# Reading a nanobody interface, swap by swap

The starting design is a 113-residue nanobody that sits against a largely helical surface of its target, a putative phage DNA packaging-like protein from Bacillota. All structures and binding effects here are computed predictions, with no experimental measurements behind them.

Target sequence: MSEQANTTAAAEVSSEYLSDIRLRVRSSVDKLDGEIKDLILAARADLVRGGVLPARAADEDDPLVKQAISTYVKAEFGLDNDDADKYRASFRSQKIALSMASEYIEPTEEV

Starting nanobody: DVQLQASGGGSVQAGGSLRLSCVASQNVSSFNLLGWYRQVPGSQRERVALIVVQNTYYAGSVEGRFTISRDNAKNSIYLQMNNLKPEDSAVYYCRATRDDSYWGQGTQVTVSS

A model of the two together, with the target as the first chain:
Amino acid sequence: MSEQANTTAAAEVSSEYLSDIRLRVRSSVDKLDGEIKDLILAARADLVRGGVLPARAADEDDPLVKQAISTYVKAEFGLDNDDADKYRASFRSQKIALSMASEYIEPTEEV
Amino acid sequence: DVQLQASGGGSVQAGGSLRLSCVASQNVSSFNLLGWYRQVPGSQRERVALIVVQNTYYAGSVEGRFTISRDNAKNSIYLQMNNLKPEDSAVYYCRATRDDSYWGQGTQVTVSS
Repeated sequence: MSEQANTTAAAEVSSEYLSDIRLRVRSSVDKLDGEIKDLILAARADLVRGGVLPARAADEDDPLVKQAISTYVKAEFGLDNDDADKYRASFRSQKIALSMASEYIEPTEEV
Repeated sequence: DVQLQASGGGSVQAGGSLRLSCVASQNVSSFNLLGWYRQVPGSQRERVALIVVQNTYYAGSVEGRFTISRDNAKNSIYLQMNNLKPEDSAVYYCRATRDDSYWGQGTQVTVSS
């Protein structure tokens, strides 16, 4: 069911993915990992609401999704307010691009 | 489209309190990020407080003094501001994010020493 898959995708953030995003937002403080994890989950939810399939938004090996998530976290983590609106605009552009590609918004056809 | 209406600003002496309100035109439970930001003219907008998924996060300068909350029944987000200082003077903006990001029009907070 889409609700169950949504919940599972939102609840699972691997330690490797969290570490990669932490590096991209230039945080070395582990006690902030809870905030970064929650921002990753919020970014996935944002993509899903924009039409991206939950399984695709949660695909930690997808480089385009990873870039979008990283951009969202850069905007909202609060490390550099000077560029926050730039990152927000970039995330919106990346979300639109993902939502225009059938592989991110449509289930795979059966053979 | 989502519209946000911010209110509750005003003038107060240092040490005072204010409660900001932000009413959404749609169900606030559907948003994955809710927040308050503030801006002084000539400066960049800065994060004050967030609700992300189910947890709250605060700027270090307001932690312990400010509390963000939401009331899903009233489609509202609040910022309780206690022990206000002159450096808290700013225009405060609420924000909600779902399929896009939506901003309130701002409400002025002025704290005199």

Numbering runs sequentially along each chain, not by an antibody scheme. The binder's CDR2 loop lies along the target helix carrying Gly34, Glu35, Asp38 and Leu39. CDR1 reaches target Ala42, Arg49 and Glu76, while CDR3 meets Glu76 and several basic residues, including Arg88. The binder's framework also takes part, with Arg47 forming a salt bridge to target Glu35.

Each round makes one or more swaps in the best design so far, called the reference, and is judged against it.

## The helical face under CDR2 and CDR3

Round 1 tries V53R in CDR2, where Val53 only grazes target Asp38, Leu41 and Ala42. Judged against the reference, the variant's predicted hold is looser. No reliable pose emerges, but a charged tip may be a poor match for this partly nonpolar patch.

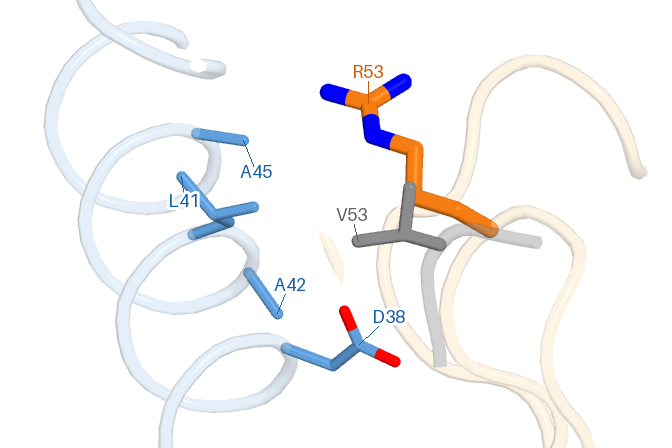
V53R is laid onto the earlier pose, with the old side chain gray, the new one orange, and target Asp38, Leu41, Ala42 and Ala45 blue. Dashes in these pictures mark polar contacts in a single prediction; the description keeps to bonds found in a majority of the models.

Round 2 tries R95F in CDR3. Binder Arg95 forms a salt bridge with target Glu76 but also presses against the like-charged Arg88. The model says R95F strengthens the interface, and the variant becomes the reference. Phe95 rests against both target residues, and new hydrogen bonds join binder Tyr37 to target Arg88 and binder Thr97 to target Tyr72. Relieving repulsion while keeping the space filled probably outweighs the lost salt bridge.

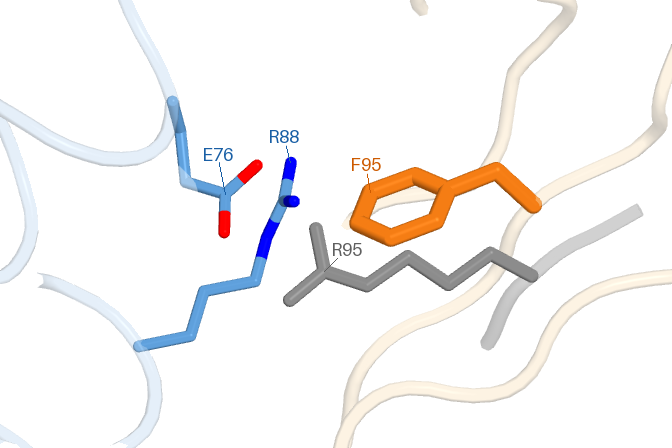
R95F is shown with target Glu76 and Arg88.

## CDR1 and CDR2 around target Asp38 and Leu39

Round 3 makes L33Y in CDR1, where Leu33 nestles against target Leu39, Tyr72 and Glu76. The variant's computed affinity comes out behind the reference. Its placement is uncertain, though a rigid ring plausibly fits this space less well than a branched aliphatic chain.

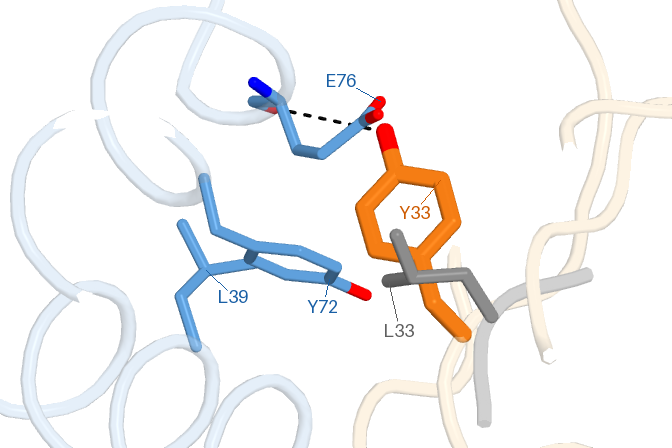
L33Y is shown with target Leu39, Tyr72 and Glu76.

Round 4 introduces V52R at a CDR2 valine that lies against target Asp38 and Leu39. The modelled hold is far looser than the reference's, with no dependable pose. Arginine might seem a natural partner for the aspartate, but the site probably lacks room for it.

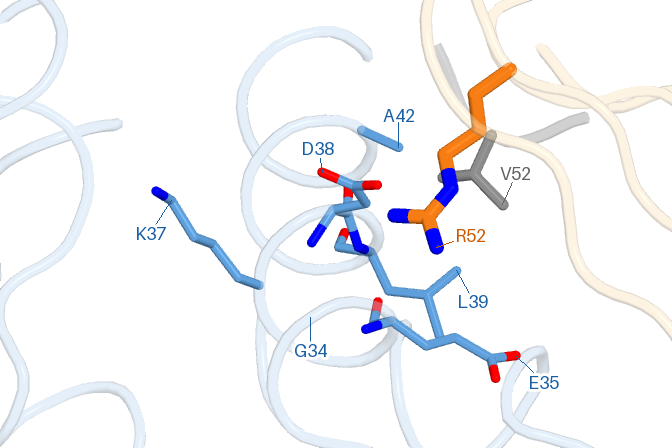
V52R is overlaid on the earlier pose near target Glu35, Lys37, Asp38 and Leu39.

Round 5 tries L33A, shortening the binder side chain that touches target Leu39, Tyr72 and Glu76. The model says this greatly weakens the interface. New contacts cannot be assigned, but a methyl group is presumably too short to span those neighbours.

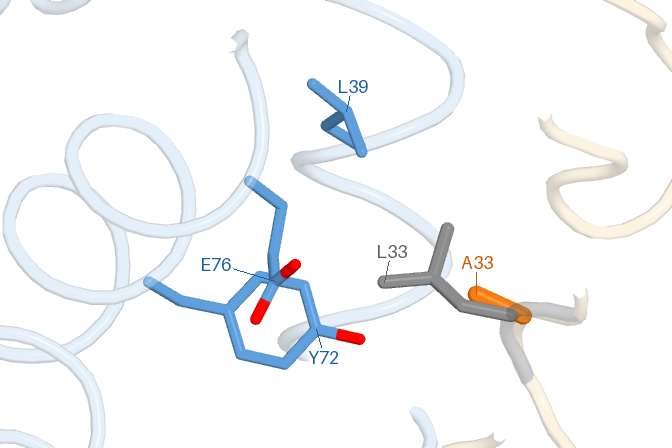
L33A is overlaid on the earlier pose beside target Leu39, Tyr72 and Glu76.

Round 6 makes Y57I in CDR2. Binder Tyr57 lies across target Gly34, Glu35 and Asp38, hydrogen-bonding to Asp38 and to the Gly34 backbone. Predicted affinity falls far behind the reference, and the pose is unresolved. The likely cost is losing both a flat ring and a hydrogen-bonding hydroxyl.

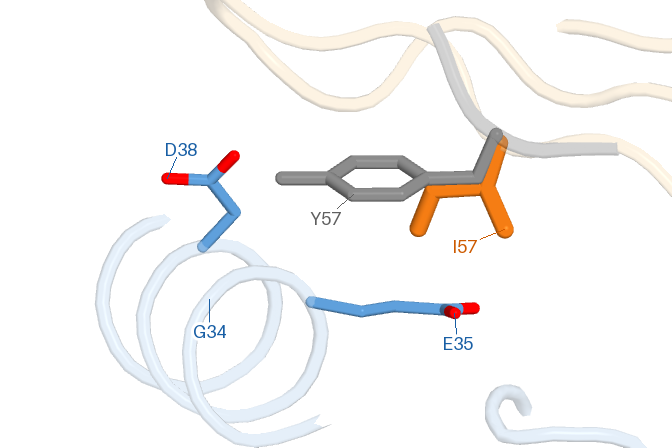
Y57I is placed on the earlier pose with target Gly34, Glu35 and Asp38.

## Around target Glu76 and Arg88

Round 7 pairs two CDR3 swaps, F95Q/S101E. Binder Phe95 leans on target Glu76 and Arg88, while Ser101 just brushes that arginine. The predicted grip is far looser than the reference's, without a trustworthy pose. Lost aromatic packing, an added negative charge or both could be responsible.

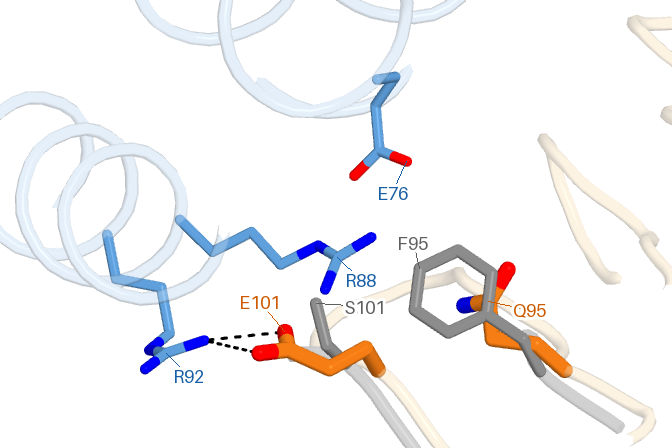
F95Q/S101E is shown with target Glu76, Arg88 and Arg92.

Round 8 combines L33N/T97F. Binder Leu33 contacts target Leu39, Tyr72 and Glu76, and CDR3's Thr97 hydrogen-bonds to the same tyrosine. In the model, the pair weakens the interface severely and leaves no clear pose. One swap makes a nonpolar contact polar and the other removes a hydroxyl, so either may contribute.

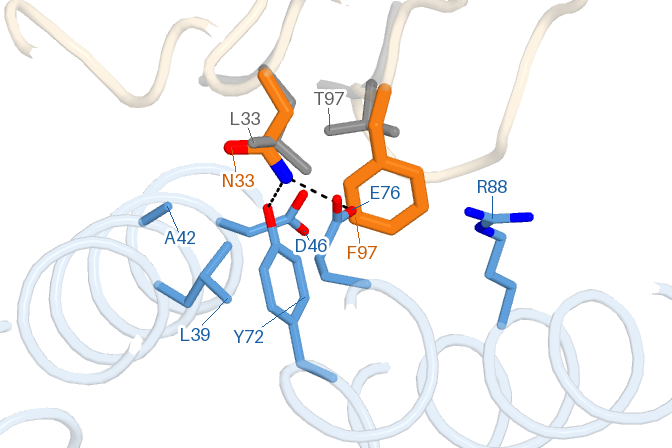
L33N/T97F is shown among target Leu39, Tyr72, Glu76 and Arg88.

## From target Gly34 across to Tyr72

Round 9 tries Y57L, replacing the binder tyrosine that covers target Glu35 and bonds to Gly34 and Asp38. Expected affinity comes out far behind the reference. The geometry is uncertain, but leucine faring like isoleucine suggests that hydrophobic bulk alone is insufficient.

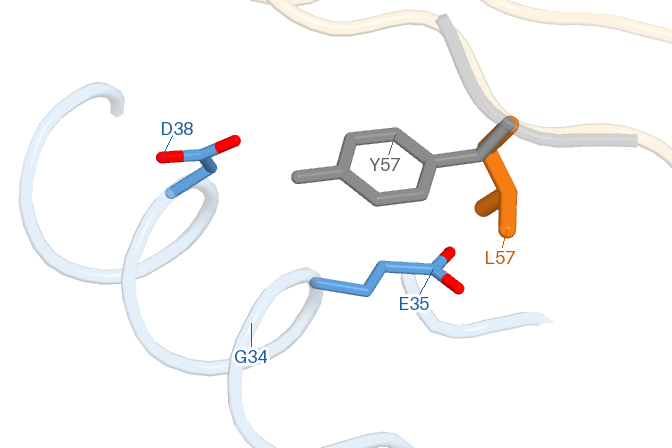
Y57L is laid onto the earlier pose beside target Gly34, Glu35 and Asp38.

Round 10 makes Y57S at the same contact with target Gly34, Glu35 and Asp38. Against the reference, the computed hold is much looser, and no pose is convincing. Serine keeps a hydroxyl, but probably cannot carry it far enough or replace the ring's packing.

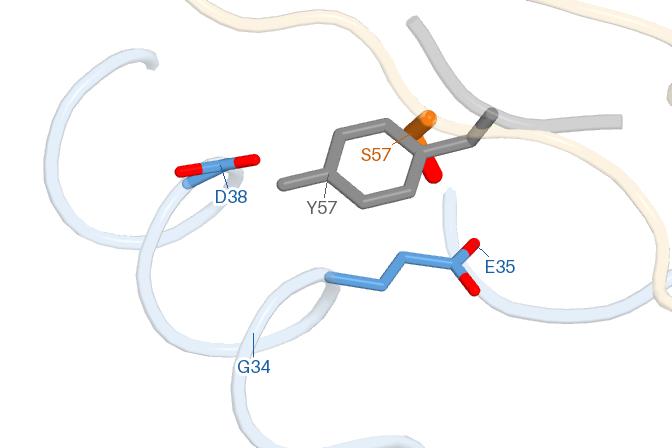
Y57S is shown with target Gly34, Glu35 and Asp38.

Round 11 tries L33F where the binder's leucine meets target Leu39, Tyr72 and Glu76. The model says the interface weakens greatly, and it offers no settled pose. Since both phenylalanine and tyrosine lose ground, shape seems to matter here as well as hydrophobicity.

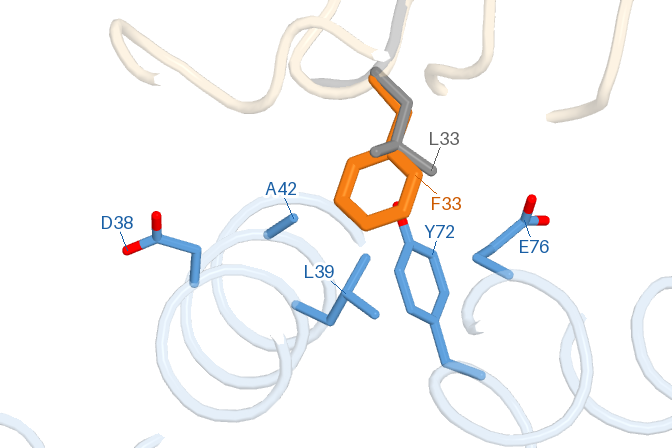
L33F is overlaid on the earlier pose near target Leu39, Ala42, Tyr72 and Glu76.

Round 12 introduces T97R at the CDR3 threonine that hydrogen-bonds to target Tyr72. Predicted affinity comes out far ahead, and T97R joins R95F in the reference. Binder Arg97 lies against Tyr72 and forms a salt bridge with target Glu76. These gains apparently outweigh its closeness to target Arg88 and the loss of binder Asn32's contact with target Ala42. The target's Glu76 thus regains an arginine partner from a different position, while the binder keeps Phe95.

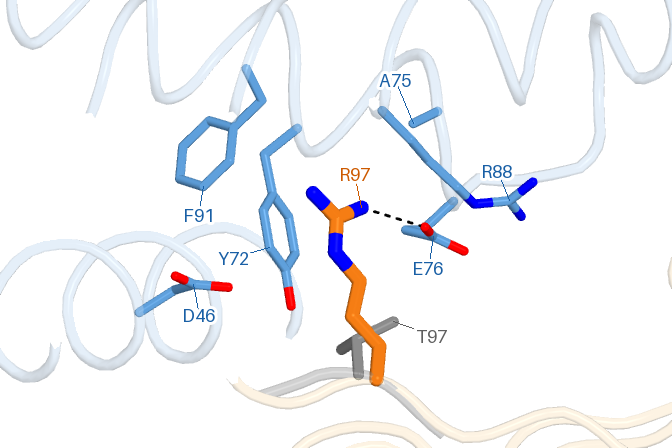
T97R is shown among target Tyr72, Ala75, Glu76, Arg88 and Phe91.

## Along the helix from target Gly34 to Ala45

Round 13 combines L33I/V53W. In the current reference, binder Leu33 touches target Tyr72 and Glu76, and binder Val53 has no consistent contact. The modelled hold is firmer, so both swaps are carried forward. Ile33 keeps leucine's partners. Trp53 spreads over target Asp38, Leu41, Ala42 and Ala45 and hydrogen-bonds to the Asp38 backbone, while binder Asn32 regains target Ala42. The indole's broad coverage is a plausible explanation, but neither swap is tested alone, so the gain belongs to the pair.

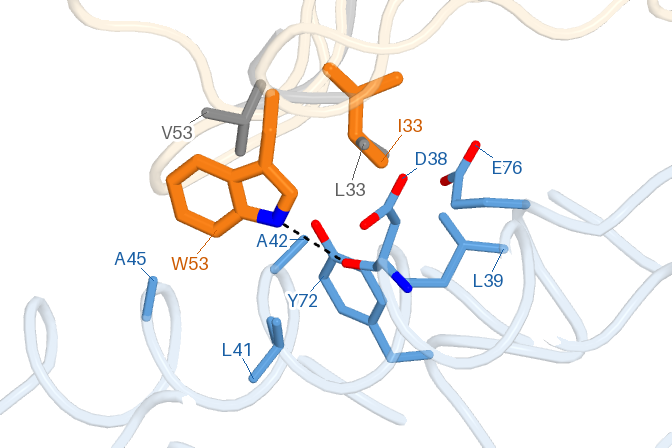
L33I/V53W is shown with target Asp38, Leu41, Ala42, Ala45, Tyr72 and Glu76.

Round 14 tries Y57H. Binder Tyr57 still rests on target Gly34 and Glu35, with hydrogen bonds to the Gly34 backbone and Asp38. The model says Y57H weakens the interface sharply, leaving the pose in doubt. Histidine is aromatic and polar, yet probably lacks the reach to reproduce those bonds.

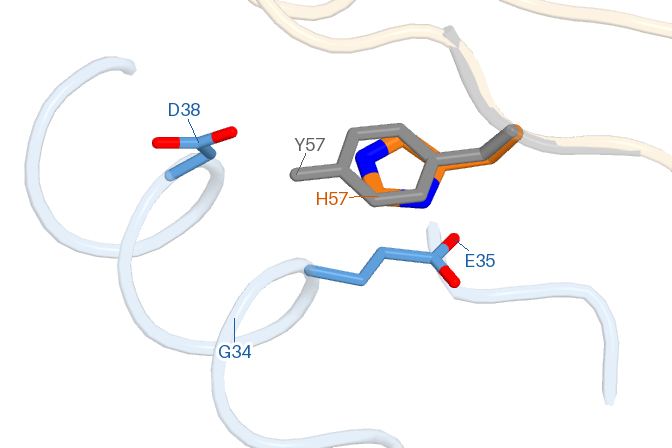
Y57H is placed on the earlier pose with target Gly34, Glu35 and Asp38.

## The edges near target Arg49 and Arg88

Round 15 makes S30T in CDR1, where Ser30 now only skims target Arg49. Computed affinity comes out about even, and the reference stays. Thr30 is just as lightly engaged, so its extra methyl probably has little to touch. Binder Arg97 loses its packing against target Glu76, with no evident net cost.

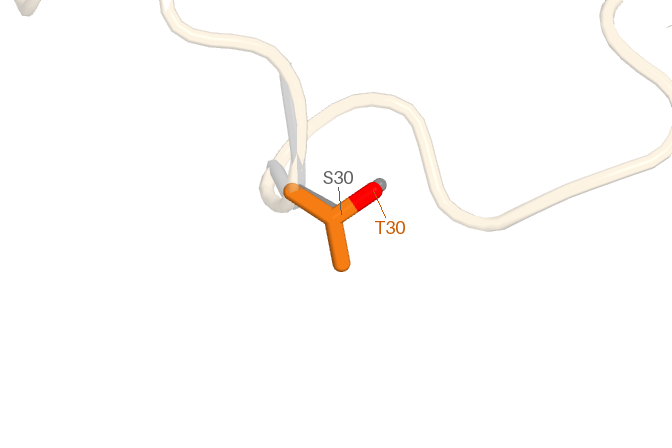
S30T is shown with no target residue close enough to draw.

Round 16 tests S101E alone, at the CDR3 serine on the fringe of target Arg88. The predicted hold is far looser than the reference's, with no reliable pose. Serine's slight contact does not explain so large a change, though repulsion from nearby target Glu76 or Asp85 is possible. This swap could account for round 7, which leaves the effect of F95Q unknown.

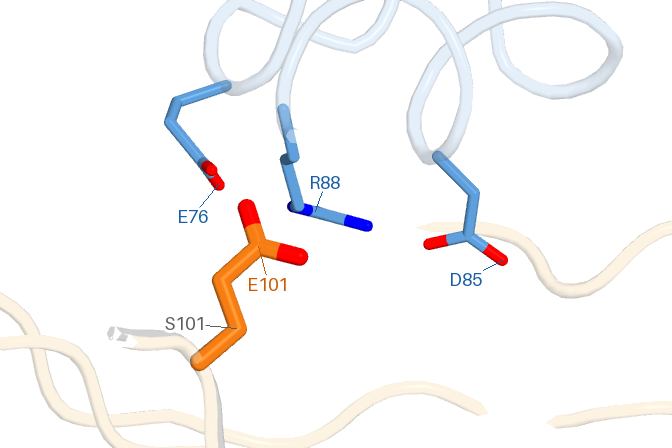
S101E is overlaid on the earlier pose near target Glu76, Asp85 and Arg88.

Round 17 pairs S30G/Y57L. Binder Ser30 grazes target Arg49, and binder Tyr57 engages target Gly34, Glu35 and Asp38. The model finds a much weaker interface and cannot place the binder securely. Given round 9, losing the tyrosine is probably enough to explain this.

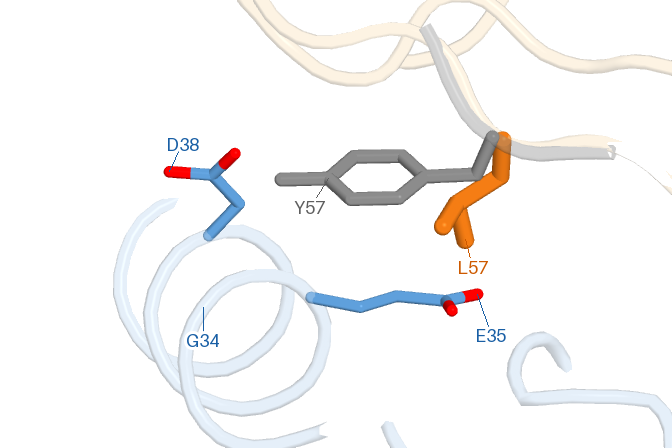
Y57L is laid onto the earlier pose with target Gly34, Glu35 and Asp38.

Round 18 reverses a CDR3 charge with R98D. Binder Arg98 lies against target Arg49 despite their like charges. Predicted affinity comes out far behind the reference. Asp98 scarcely reaches target Arg49 or Asp46. The shorter side chain likely gives up useful packing without gaining a salt bridge, and it brings a negative charge near that target aspartate.

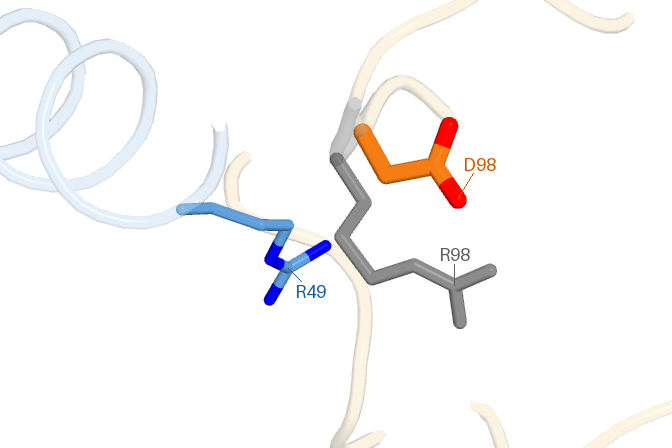
R98D is shown with target Arg49.

## The whole interface

The best design carries L33I/V53W/R95F/T97R. It is predicted to bind far better than the start, with a confidently modelled interface.

Final nanobody: DVQLQASGGGSVQAGGSLRLSCVASQNVSSFNILGWYRQVPGSQRERVALIVWQNTYYAGSVEGRFTISRDNAKNSIYLQMNNLKPEDSAVYYCFARRDDSYWGQGTQVTVSS

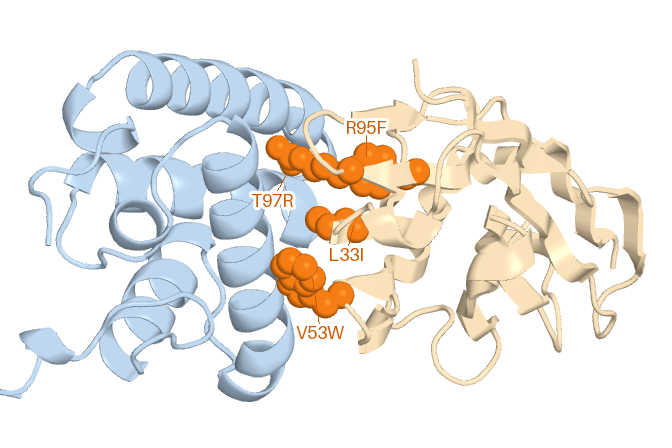
The final complex shows the target in pale blue and the binder in pale orange, with side chains that differ from the start as orange spheres.

Along the helix bearing target Asp38, the predictions favor keeping the binder's compact Val52 and its Tyr57, whose ring and hydroxyl no tested replacement matches. They also favor a broad Trp53, introduced together with Ile33. Binder position 33 suits a medium, branched aliphatic chain, leucine or isoleucine, over a ring or alanine.

Around target Tyr72, Glu76 and Arg88, they favor uncharged aromatic packing from binder Phe95 and a salt bridge from binder Arg97. The binder's Tyr37, Arg47 and Asn55 supply further polar contacts, although no swap tests them, and position 30 accepts serine or threonine.

The predictions argue against arginine at binder positions 52 and 53, aspartate at 98 and glutamate at 101. Each has an opposite charge nearby on the target, but that alone is not enough: this surface appears to reward a charge only when the side chain also fits and reaches its partner.